The target is 5-formyltetrahydrofolate cyclo-ligase from Desulfuribacillus, possibly just one domain of the protein. The site is a largely helical surface, with adjoining loops and strands, where exposed aromatic side chains lie among many charged ones. The binder is an antibody Fv. All structures and binding effects described here are computational predictions, not measurements.

Target sequence: MRLEKRNLRNEMLLKRKKIKKDLREKKSQQIFKNLVNLDEVNAAKRIMVYVDFQEEVQTRQFIEYLWSKNIDVVIPVCKPKNRQLNPSLLYSFDELEPGTFGVLEPKKEAIRYVDLDTIDIIIVPGLAFDRHGGRIGYGAGYYDRFFERTPNAQVIGIAYDEQLVMKIPMEDHDKRIPLIITDKEFIQAKYFL

Starting design: VH: QVQLVESGGGSVQPGRSLRLSCEASGFTFSNYTMHWVRQPPGKGLEWVSSINWNGGLTAYADSVKGRFTISRDNARNSLYLQMNSLRLEDTAFYYCAKVGLGRPESPYYGHYWGQGTLVTVSS VL: QSVLTQPPSASGTPGQRVTISCSGSSSNMGGNGVYWYQQLPGTAPKLLIYRASTRASGVPDRFSGSRSGTSASLAISGLRSEDEADYYCAAVDFSDGITLVFGTGTKVTVL

In silico complex, binder last:
Amino acid sequence: MRLEKRNLRNEMLLKRKKIKKDLREKKSQQIFKNLVNLDEVNAAKRIMVYVDFQEEVQTRQFIEYLWSKNIDVVIPVCKPKNRQLNPSLLYSFDELEPGTFGVLEPKKEAIRYVDLDTIDIIIVPGLAFDRHGGRIGYGAGYYDRFFERTPNAQVIGIAYDEQLVMKIPMEDHDKRIPLIITDKEFIQAKYFL
Amino acid sequence: QVQLVESGGGSVQPGRSLRLSCEASGFTFSNYTMHWVRQPPGKGLEWVSSINWNGGLTAYADSVKGRFTISRDNARNSLYLQMNSLRLEDTAFYYCAKVGLGRPESPYYGHYWGQGTLVTVSS
Amino acid sequence: QSVLTQPPSASGTPGQRVTISCSGSSSNMGGNGVYWYQQLPGTAPKLLIYRASTRASGVPDRFSGSRSGTSASLAISGLRSEDEADYYCAAVDFSDGITLVFGTGTKVTVL
Repeated sequence: MRLEKRNLRNEMLLKRKKIKKDLREKKSQQIFKNLVNLDEVNAAKRIMVYVDFQEEVQTRQFIEYLWSKNIDVVIPVCKPKNRQLNPSLLYSFDELEPGTFGVLEPKKEAIRYVDLDTIDIIIVPGLAFDRHGGRIGYGAGYYDRFFERTPNAQVIGIAYDEQLVMKIPMEDHDKRIPLIITDKEFIQAKYFL
Repeated sequence: QVQLVESGGGSVQPGRSLRLSCEASGFTFSNYTMHWVRQPPGKGLEWVSSINWNGGLTAYADSVKGRFTISRDNARNSLYLQMNSLRLEDTAFYYCAKVGLGRPESPYYGHYWGQGTLVTVSS
Repeated sequence: QSVLTQPPSASGTPGQRVTISCSGSSSNMGGNGVYWYQQLPGTAPKLLIYRASTRASGVPDRFSGSRSGTSASLAISGLRSEDEADYYCAAVDFSDGITLVFGTGTKVTVL
């Protein structure tokens, strides 16, 4: 299981890098359009969304959209000791600096941790997804642990179409993603049907 | 303190080219969409072009499409406007601008404009 | 390309209230991403109002903004001679998230 997941991660990292930069921009724009067309997104009061890093689906336009609609934006702050994500309100991109693994995180004075129960929607990244809601991330289990603490939040995975695979190797503690949005389609995971 | 400093303006004949630069400091330039806005002398503000944080998405006013190209160099905190096939109606002060899309609760929230650089197109 | 519509001028005597309208479309004025700028002669524009109704830091409370539907309004109460300037509304177009649309501008004169 660990070796199978590691091999898939390495394969999918390379596949994502092969998508040319201008095409990643266009795909990210389409994913943004798909997200803002969701009624639940526009009705939410507080959405957790990552700030994009490297070749990830870009989220900054989506973050700006949420601010324009008076929807709170909450970003993950990594706590490596416990492999936890702590959600913090983000009010401006100028509040950000490079943090853990070079990922942008809020400056100390701009940290505003929120009650986990107040998060309506979690936008989650991944290296690969399958149509049964399987997800594989970078291997530290941060989001899987976070989902245990937020059972009532709606979870939406976003990915390039190229990140869809036939099957993700899944363990019993791995959490399945009920909705996956790509640049090409909306996937309601078969596990939840 | 935030500064945006435009340069590269001047007088040129119709059909010629100019390249404007904007040097940014005092904020994390690579986090923001940047804009070029112009104002003909004695006239109103007109949006010219925008470019997102990493340069992957650009937009242009219809009056400049195909002639102007916006670009950025995040390593140098610099924004550029290449203006080709200049016309009399392109005569204006050109401003570099950062528009803050965020929440008022942030101490970093703000809109910033440069001083402007004059482009004159005349024969 | 869209343009936001403003009256070309407005005037009042000191102490009066002056209101400036701004109208657009659902893609630019349908949300709270509406800004108001003051431009004194020979200077760059200065932000007065953002998110339709929130004053920028250091802006006196006699400036106020509101939005309804695809229209926004700037009000200046207790008009002073230093308020004589050009005023512009602006909005980000939500269809692409990066296009900035300006109003036609309103010259406020203090009589």

Heavy-chain residues carry the prefix H:, light-chain residues L:, and target residues no prefix. Numbering is sequential along each chain. At the start, CDR-H1 faces Arg60, Phe93 and Asp94, CDR-H2 reaches Lys21 and Glu25, and CDR-H3 spans Glu64, Trp67, Tyr91 and Glu95. The light chain meets the stretch from Gln61 to Asn70.

## Design 1: H:S106N

H:Ser106, in CDR-H3, packs against Tyr91 and hydrogen-bonds to Glu95. With asparagine in its place, the binder is predicted to bind more weakly than the starting design, which stays the best design so far. No reliable pose emerges, so new contacts cannot be read. Asparagine is polar too, but its larger amide may not fit where the short hydroxyl does.

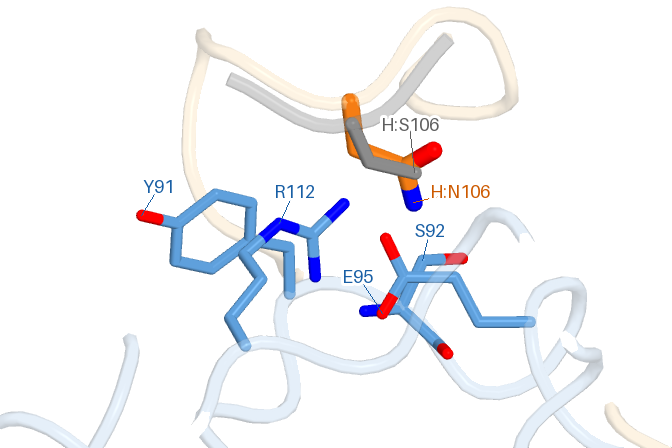
H:S106N near Tyr91, Ser92 and Glu95, with the old side chain gray, the new one orange and target residues blue. These views use one predicted model apiece and draw its polar contacts as dashes; the text follows the consensus of the predictions, so the two can differ.

## Design 2: H:N31Y and H:N54Y

H:Asn31, in CDR-H1, hydrogen-bonds to Arg60 and the Phe93 backbone and rests against Phe93. H:Asn54, in CDR-H2, bonds to Glu25 and, through its backbone, to Lys21. With both changed to tyrosine, the modelled binder is far tighter, and the pair is carried forward.

H:Tyr31 packs against Phe93 and Leu104. H:Tyr54 lies against Glu25 and Gln58 and hydrogen-bonds to Asp52, while the H:Thr28 backbone gains a bond to Asp94. The rings probably bury more surface than the amides did, though this design cannot divide the credit between them.

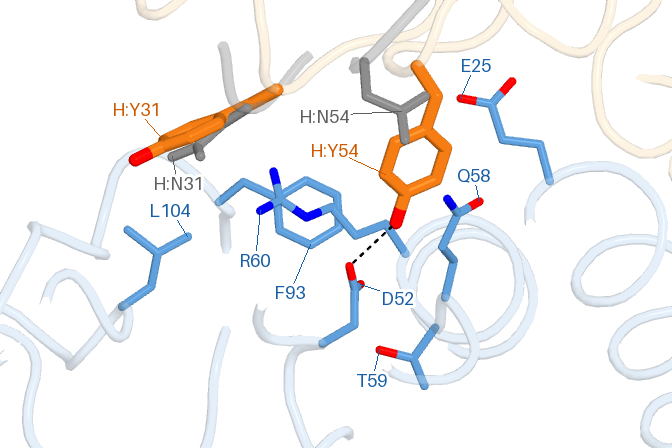
H:N31Y and H:N54Y with Glu25, Asp52, Gln58, Arg60, Phe93 and Leu104.

## Design 3: L:S95D

L:Ser95, in CDR-L3, only grazes Lys33. The aspartate variant shows a loss in predicted affinity and is set aside. L:Asp95 stays just as peripheral, forming no salt bridge with the lysine. H:Trp53 gains packing on Asp52, but the backbone bond between L:Asn32 and Ser68 disappears. That loss may matter, although the local contacts do not explain it.

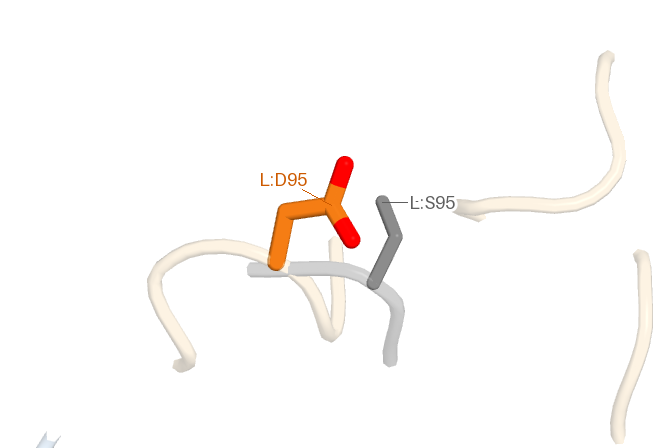
L:S95D, with no target residue close enough to draw.

## Design 4: H:S106F

Phenylalanine replaces H:Ser106, the small residue touching Tyr91 and Glu95. This binder is computed to bind much more weakly than the best design so far and is dropped. It yields no dependable pose. The ring cannot make the hydrogen bond to Glu95 and is probably too bulky for the space.

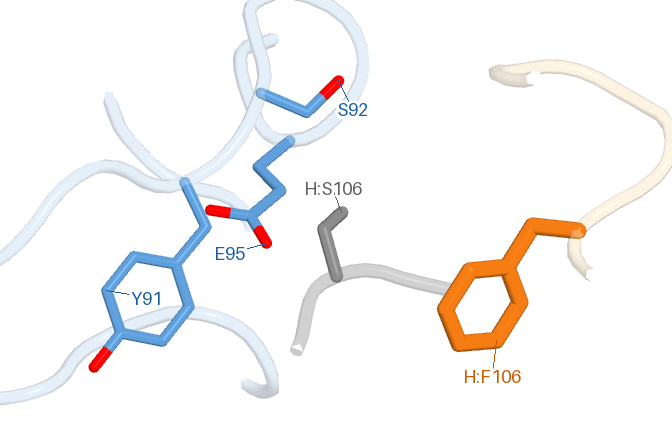
H:S106F laid onto the earlier design's pose, beside Tyr91, Ser92 and Glu95.

## Design 5: H:Y108Q

H:Tyr108, in CDR-H3, lies across Asp94 and Glu95 and at this stage hydrogen-bonds to Lys107. With glutamine here, the predicted binder is far looser, so tyrosine stays. The complex cannot be placed with confidence. Glutamine can form hydrogen bonds, but it likely cannot stand in for a broad, rigid ring covering this helical segment.

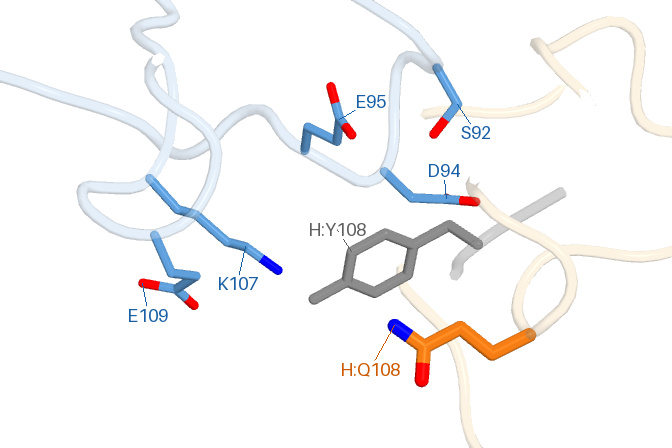
H:Y108Q near Asp94, Glu95, Lys107 and Glu109.

## Design 6: H:G102F

H:Gly102, in CDR-H3, makes only glancing contact with Trp67 and Tyr91. The phenylalanine variant gives a large loss in computed affinity and is not kept. Its pose is uncertain. Aromatic neighbours do not guarantee room for another ring, and the loop may also depend on a backbone shape that glycine adopts easily.

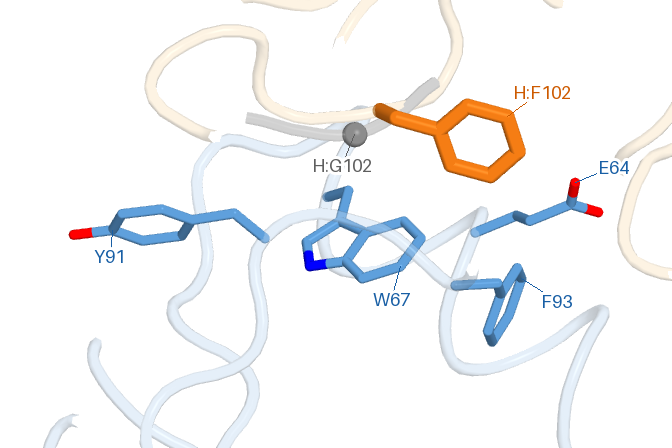
H:G102F among Glu64, Trp67, Tyr91 and Phe93.

## Design 7: H:T28Y and L:F94Q

H:Thr28, in CDR-H1, bonds to Asp94 through both backbone and side chain. L:Phe94, in CDR-L3, packs against Glu64, Tyr65 and Ser68. With tyrosine and glutamine in their respective places, the binder is expected to bind more weakly, and neither replacement is kept.

H:Tyr28 reaches Leu104 but gives up Asp94, and L:Gln94 holds no lasting contact. The pose shifts: new contacts include a salt bridge from H:Lys98 to Asp94, while H:Tyr54 leaves Asp52 and Gln58 and L:Asn32 loses its backbone bond to Ser68. Either replacement, or both, could be responsible.

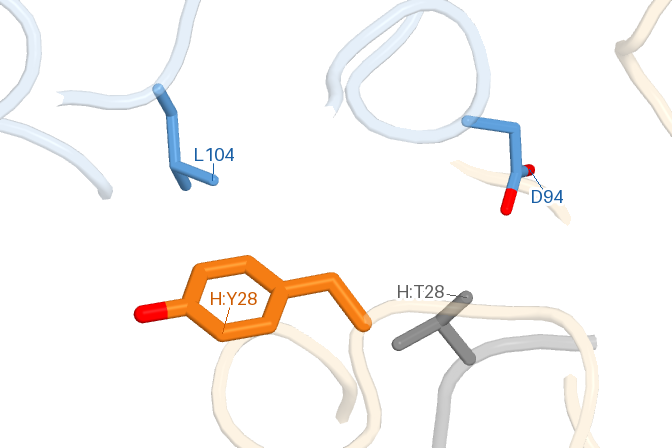
H:T28Y with Asp94 and Leu104.

## Design 8: H:L101V

H:Leu101, in CDR-H3, packs against Glu64. Shortening it to valine gives a tighter binder in the prediction, and this becomes the best design so far. H:Val101 keeps Glu64 and also meets Trp67 and Phe93. Since the smaller side chain touches more of the target, its compact, branched shape probably lets the loop settle closer.

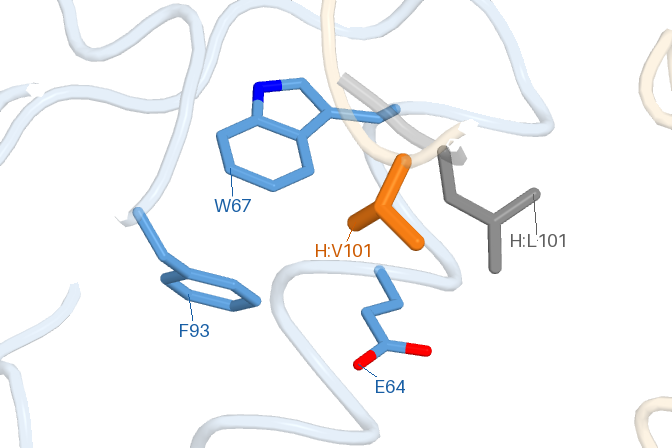
H:L101V with Glu64, Trp67 and Phe93.

## Design 9: H:S106I

Isoleucine replaces H:Ser106, which still sits against Tyr91 and bonds to Glu95. The variant shows a large loss in modelled affinity and is discarded. Again there is no trustworthy pose. Amide, aromatic and aliphatic side chains have now all fared worse than serine, suggesting that the position needs both small size and a well-placed hydroxyl.

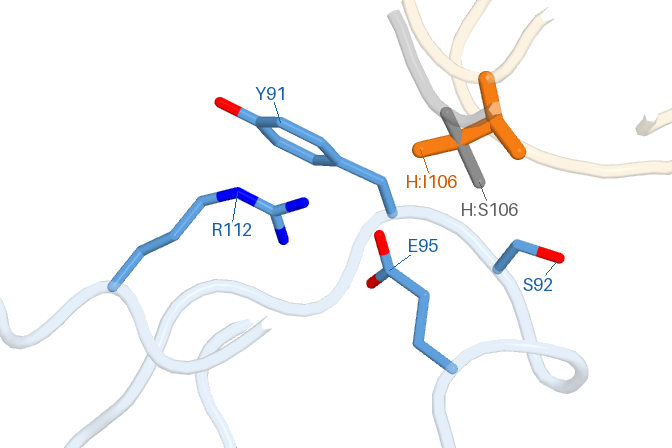
H:S106I near Tyr91, Ser92, Glu95 and Arg112.

## Design 10: H:S30N

H:Ser30, in CDR-H1, just brushes Arg60. With asparagine, the binder is predicted to bind about as strongly as the best design so far, which stays unchanged. H:Asn30 comes no closer to engaging Arg60. The position seems too peripheral for a modest polar change to matter.

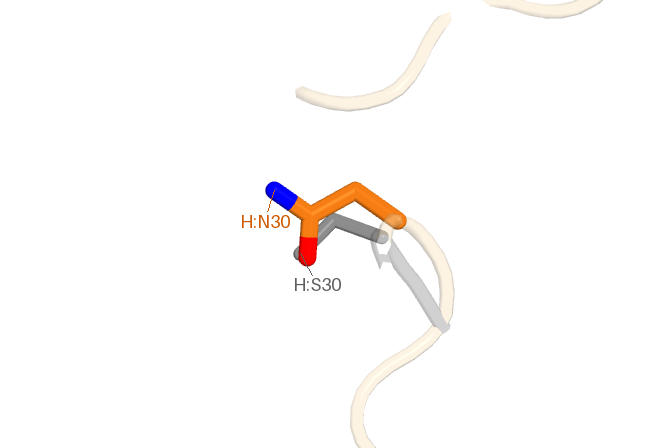
H:S30N, with no target residue near enough to be shown.

## Design 11: H:Y54I

H:Tyr54 currently packs against Glu25 and Gln58. With isoleucine there, the computed binder is about as tight as before, and tyrosine is retained. H:Ile54 keeps Glu25 but loses Gln58, while H:Asn52 gains a hydrogen bond to Glu25 that may compensate. An aromatic ring appears unnecessary here, which hints that position 31 supplied much of the gain in design 2.

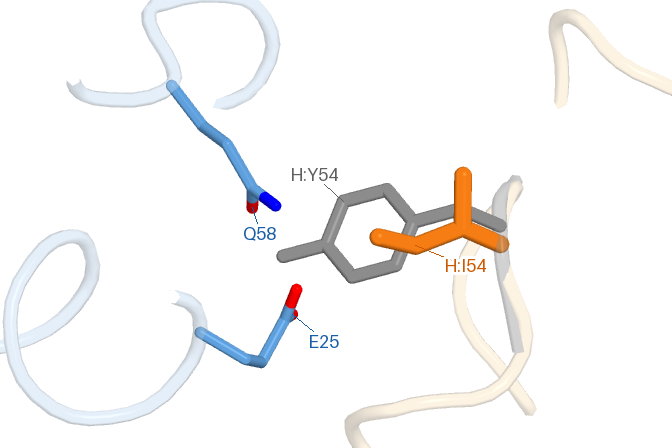
H:Y54I with Glu25 and Gln58.

## Design 12: H:Y31T

H:Tyr31 now covers Phe93, Asp94 and Leu104. The threonine variant brings a large loss in predicted affinity, so tyrosine stays. H:Thr31 reaches only Phe93. This isolates position 31 and, together with the original asparagine, suggests that a short polar side chain cannot bridge the hydrophobic patch from Phe93 to Leu104.

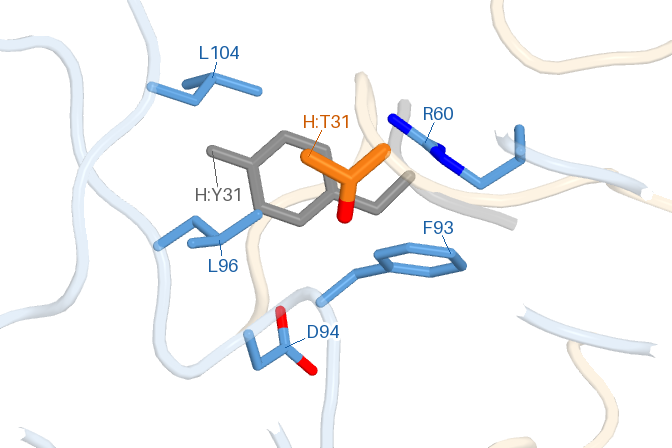
H:Y31T with Arg60, Phe93, Asp94, Leu96 and Leu104.

## Design 13: H:Y32A

H:Tyr32, in CDR-H1, hydrogen-bonds to Ser92 and Asp94 and packs against Asp94. With alanine, the binder is modelled as binding far more weakly and is set aside.

H:Ala32 has no steady contact, and both H:Thr28 and H:Tyr31 lose their hold on Asp94. A salt bridge from H:Lys98 to Asp94 and extra packing by H:Ser106 and H:Tyr108 do not make up for it. Position 32 probably helps seat the whole loop against Asp94.

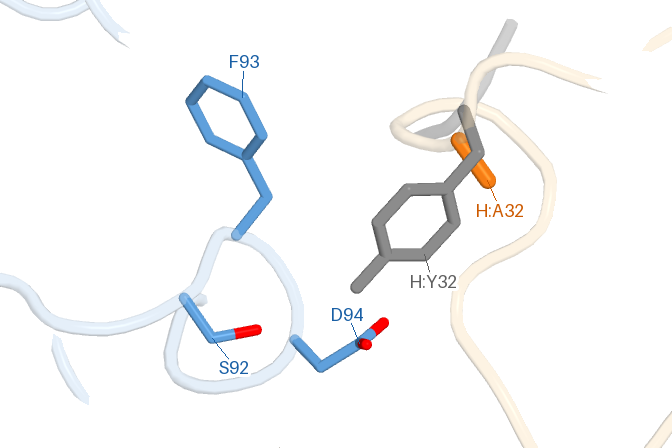
H:Y32A with Ser92, Phe93 and Asp94.

## Design 14: H:Y32R and H:S106L

Arginine replaces H:Tyr32, the partner of Ser92 and Asp94, and leucine replaces H:Ser106, the partner of Tyr91 and Glu95. The resulting binder is predicted to be far looser, and both replacements are dropped. No credible pose is available. Given the other results at position 106, leucine could account for the loss alone, so the effect of arginine remains unknown.

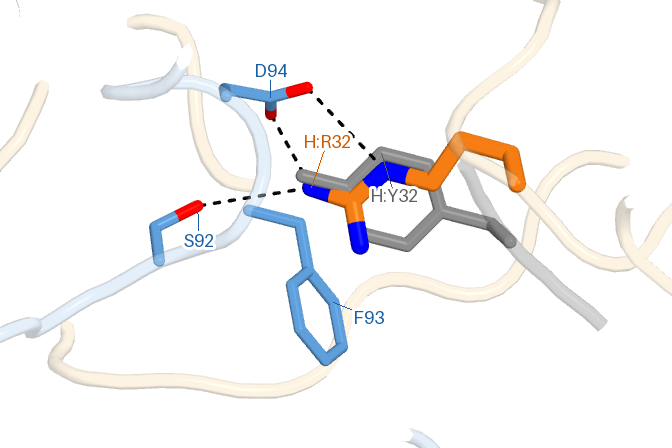
H:Y32R beside Ser92, Phe93 and Asp94.

## Design 15: H:Y32H

Histidine replaces H:Tyr32, which touches Ser92 and Asp94. The variant shows a gain in computed affinity and becomes the best design so far.

H:His32 hydrogen-bonds to Asp94 but not to Ser92. L:Phe94 gains packing on Glu64, while H:Tyr31 loses Asp94 and H:Val101 loses Phe93. These exchanges do not clearly explain the gain. Unlike alanine, histidine preserves a ring and a bond to Asp94, and its smaller size may fit better than tyrosine.

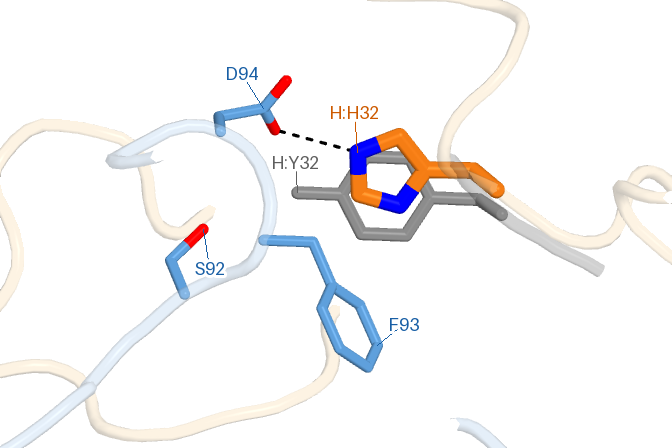
H:Y32H next to Ser92, Phe93 and Asp94.

## Design 16: L:G33H

L:Gly33, in CDR-L1, has only faint contact with Ser68. With histidine, the binder is predicted to bind more strongly than the best design so far, and the replacement is kept.

L:His33 packs against Trp67 and Ser68 and hydrogen-bonds to the Glu64 backbone. L:Asn32 adds a bond to Ser68, L:Phe94 reaches Phe32 and H:Ser106 packs on Glu95, although H:Arg103 loses its salt bridge with Asp72. Unlike H:Gly102, this glycine apparently borders an open space that a polar ring can fill.

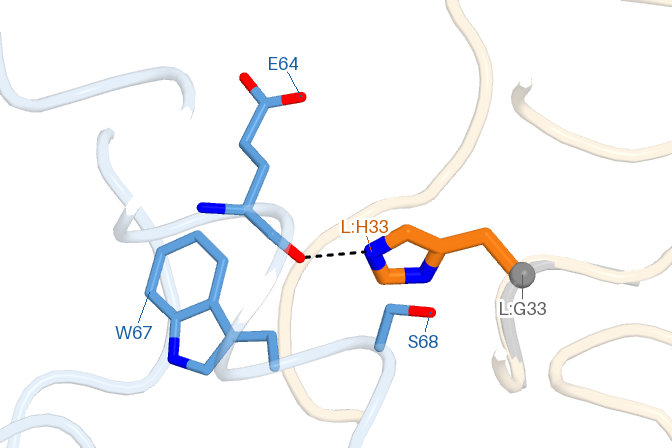
L:G33H with Glu64, Trp67 and Ser68.

## What the target favors

Design 16 is the best overall. It carries H:N31Y, H:Y32H, H:N54Y, H:L101V and L:G33H, has a confidently modelled interface, and is predicted to bind far more strongly than the start.

Final design: VH: QVQLVESGGGSVQPGRSLRLSCEASGFTFSYHTMHWVRQPPGKGLEWVSSINWYGGLTAYADSVKGRFTISRDNARNSLYLQMNSLRLEDTAFYYCAKVGVGRPESPYYGHYWGQGTLVTVSS VL: QSVLTQPPSASGTPGQRVTISCSGSSSNMGGNHVYWYQQLPGTAPKLLIYRASTRASGVPDRFSGSRSGTSASLAISGLRSEDEADYYCAAVDFSDGITLVFGTGTKVTVL

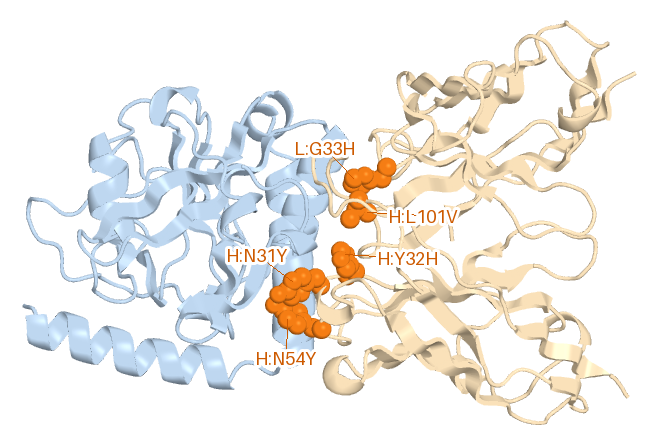
The whole final complex, with the target pale blue, the binder pale orange and side chains that differ from the start as orange spheres.

The predictions favor a large aromatic side chain at H:31, spread over Phe93, Leu96 and Leu104. Beside it, they favor a ring at H:32 that hydrogen-bonds to Asp94, with histidine ahead of tyrosine. In CDR-H3, they favor compact valine at H:101, glycine at H:102, serine at H:106 against Tyr91 and Glu95, and tyrosine at H:108 over Asp94 and Glu95. On the light chain, histidine at L:33 suits the helical surface formed by Glu64, Trp67 and Ser68.

H:Thr28 and L:Phe94 look worth keeping, though they were only changed together. H:Arg103 packs against Trp67 and Tyr91 in the final model but was never varied. H:30 tolerates serine or asparagine, and H:54 tyrosine or isoleucine.

The predictions argue against enlarging H:Ser106, putting a bulky ring at H:102, removing the rings at H:31, H:32 or H:108, and placing aspartate at L:95.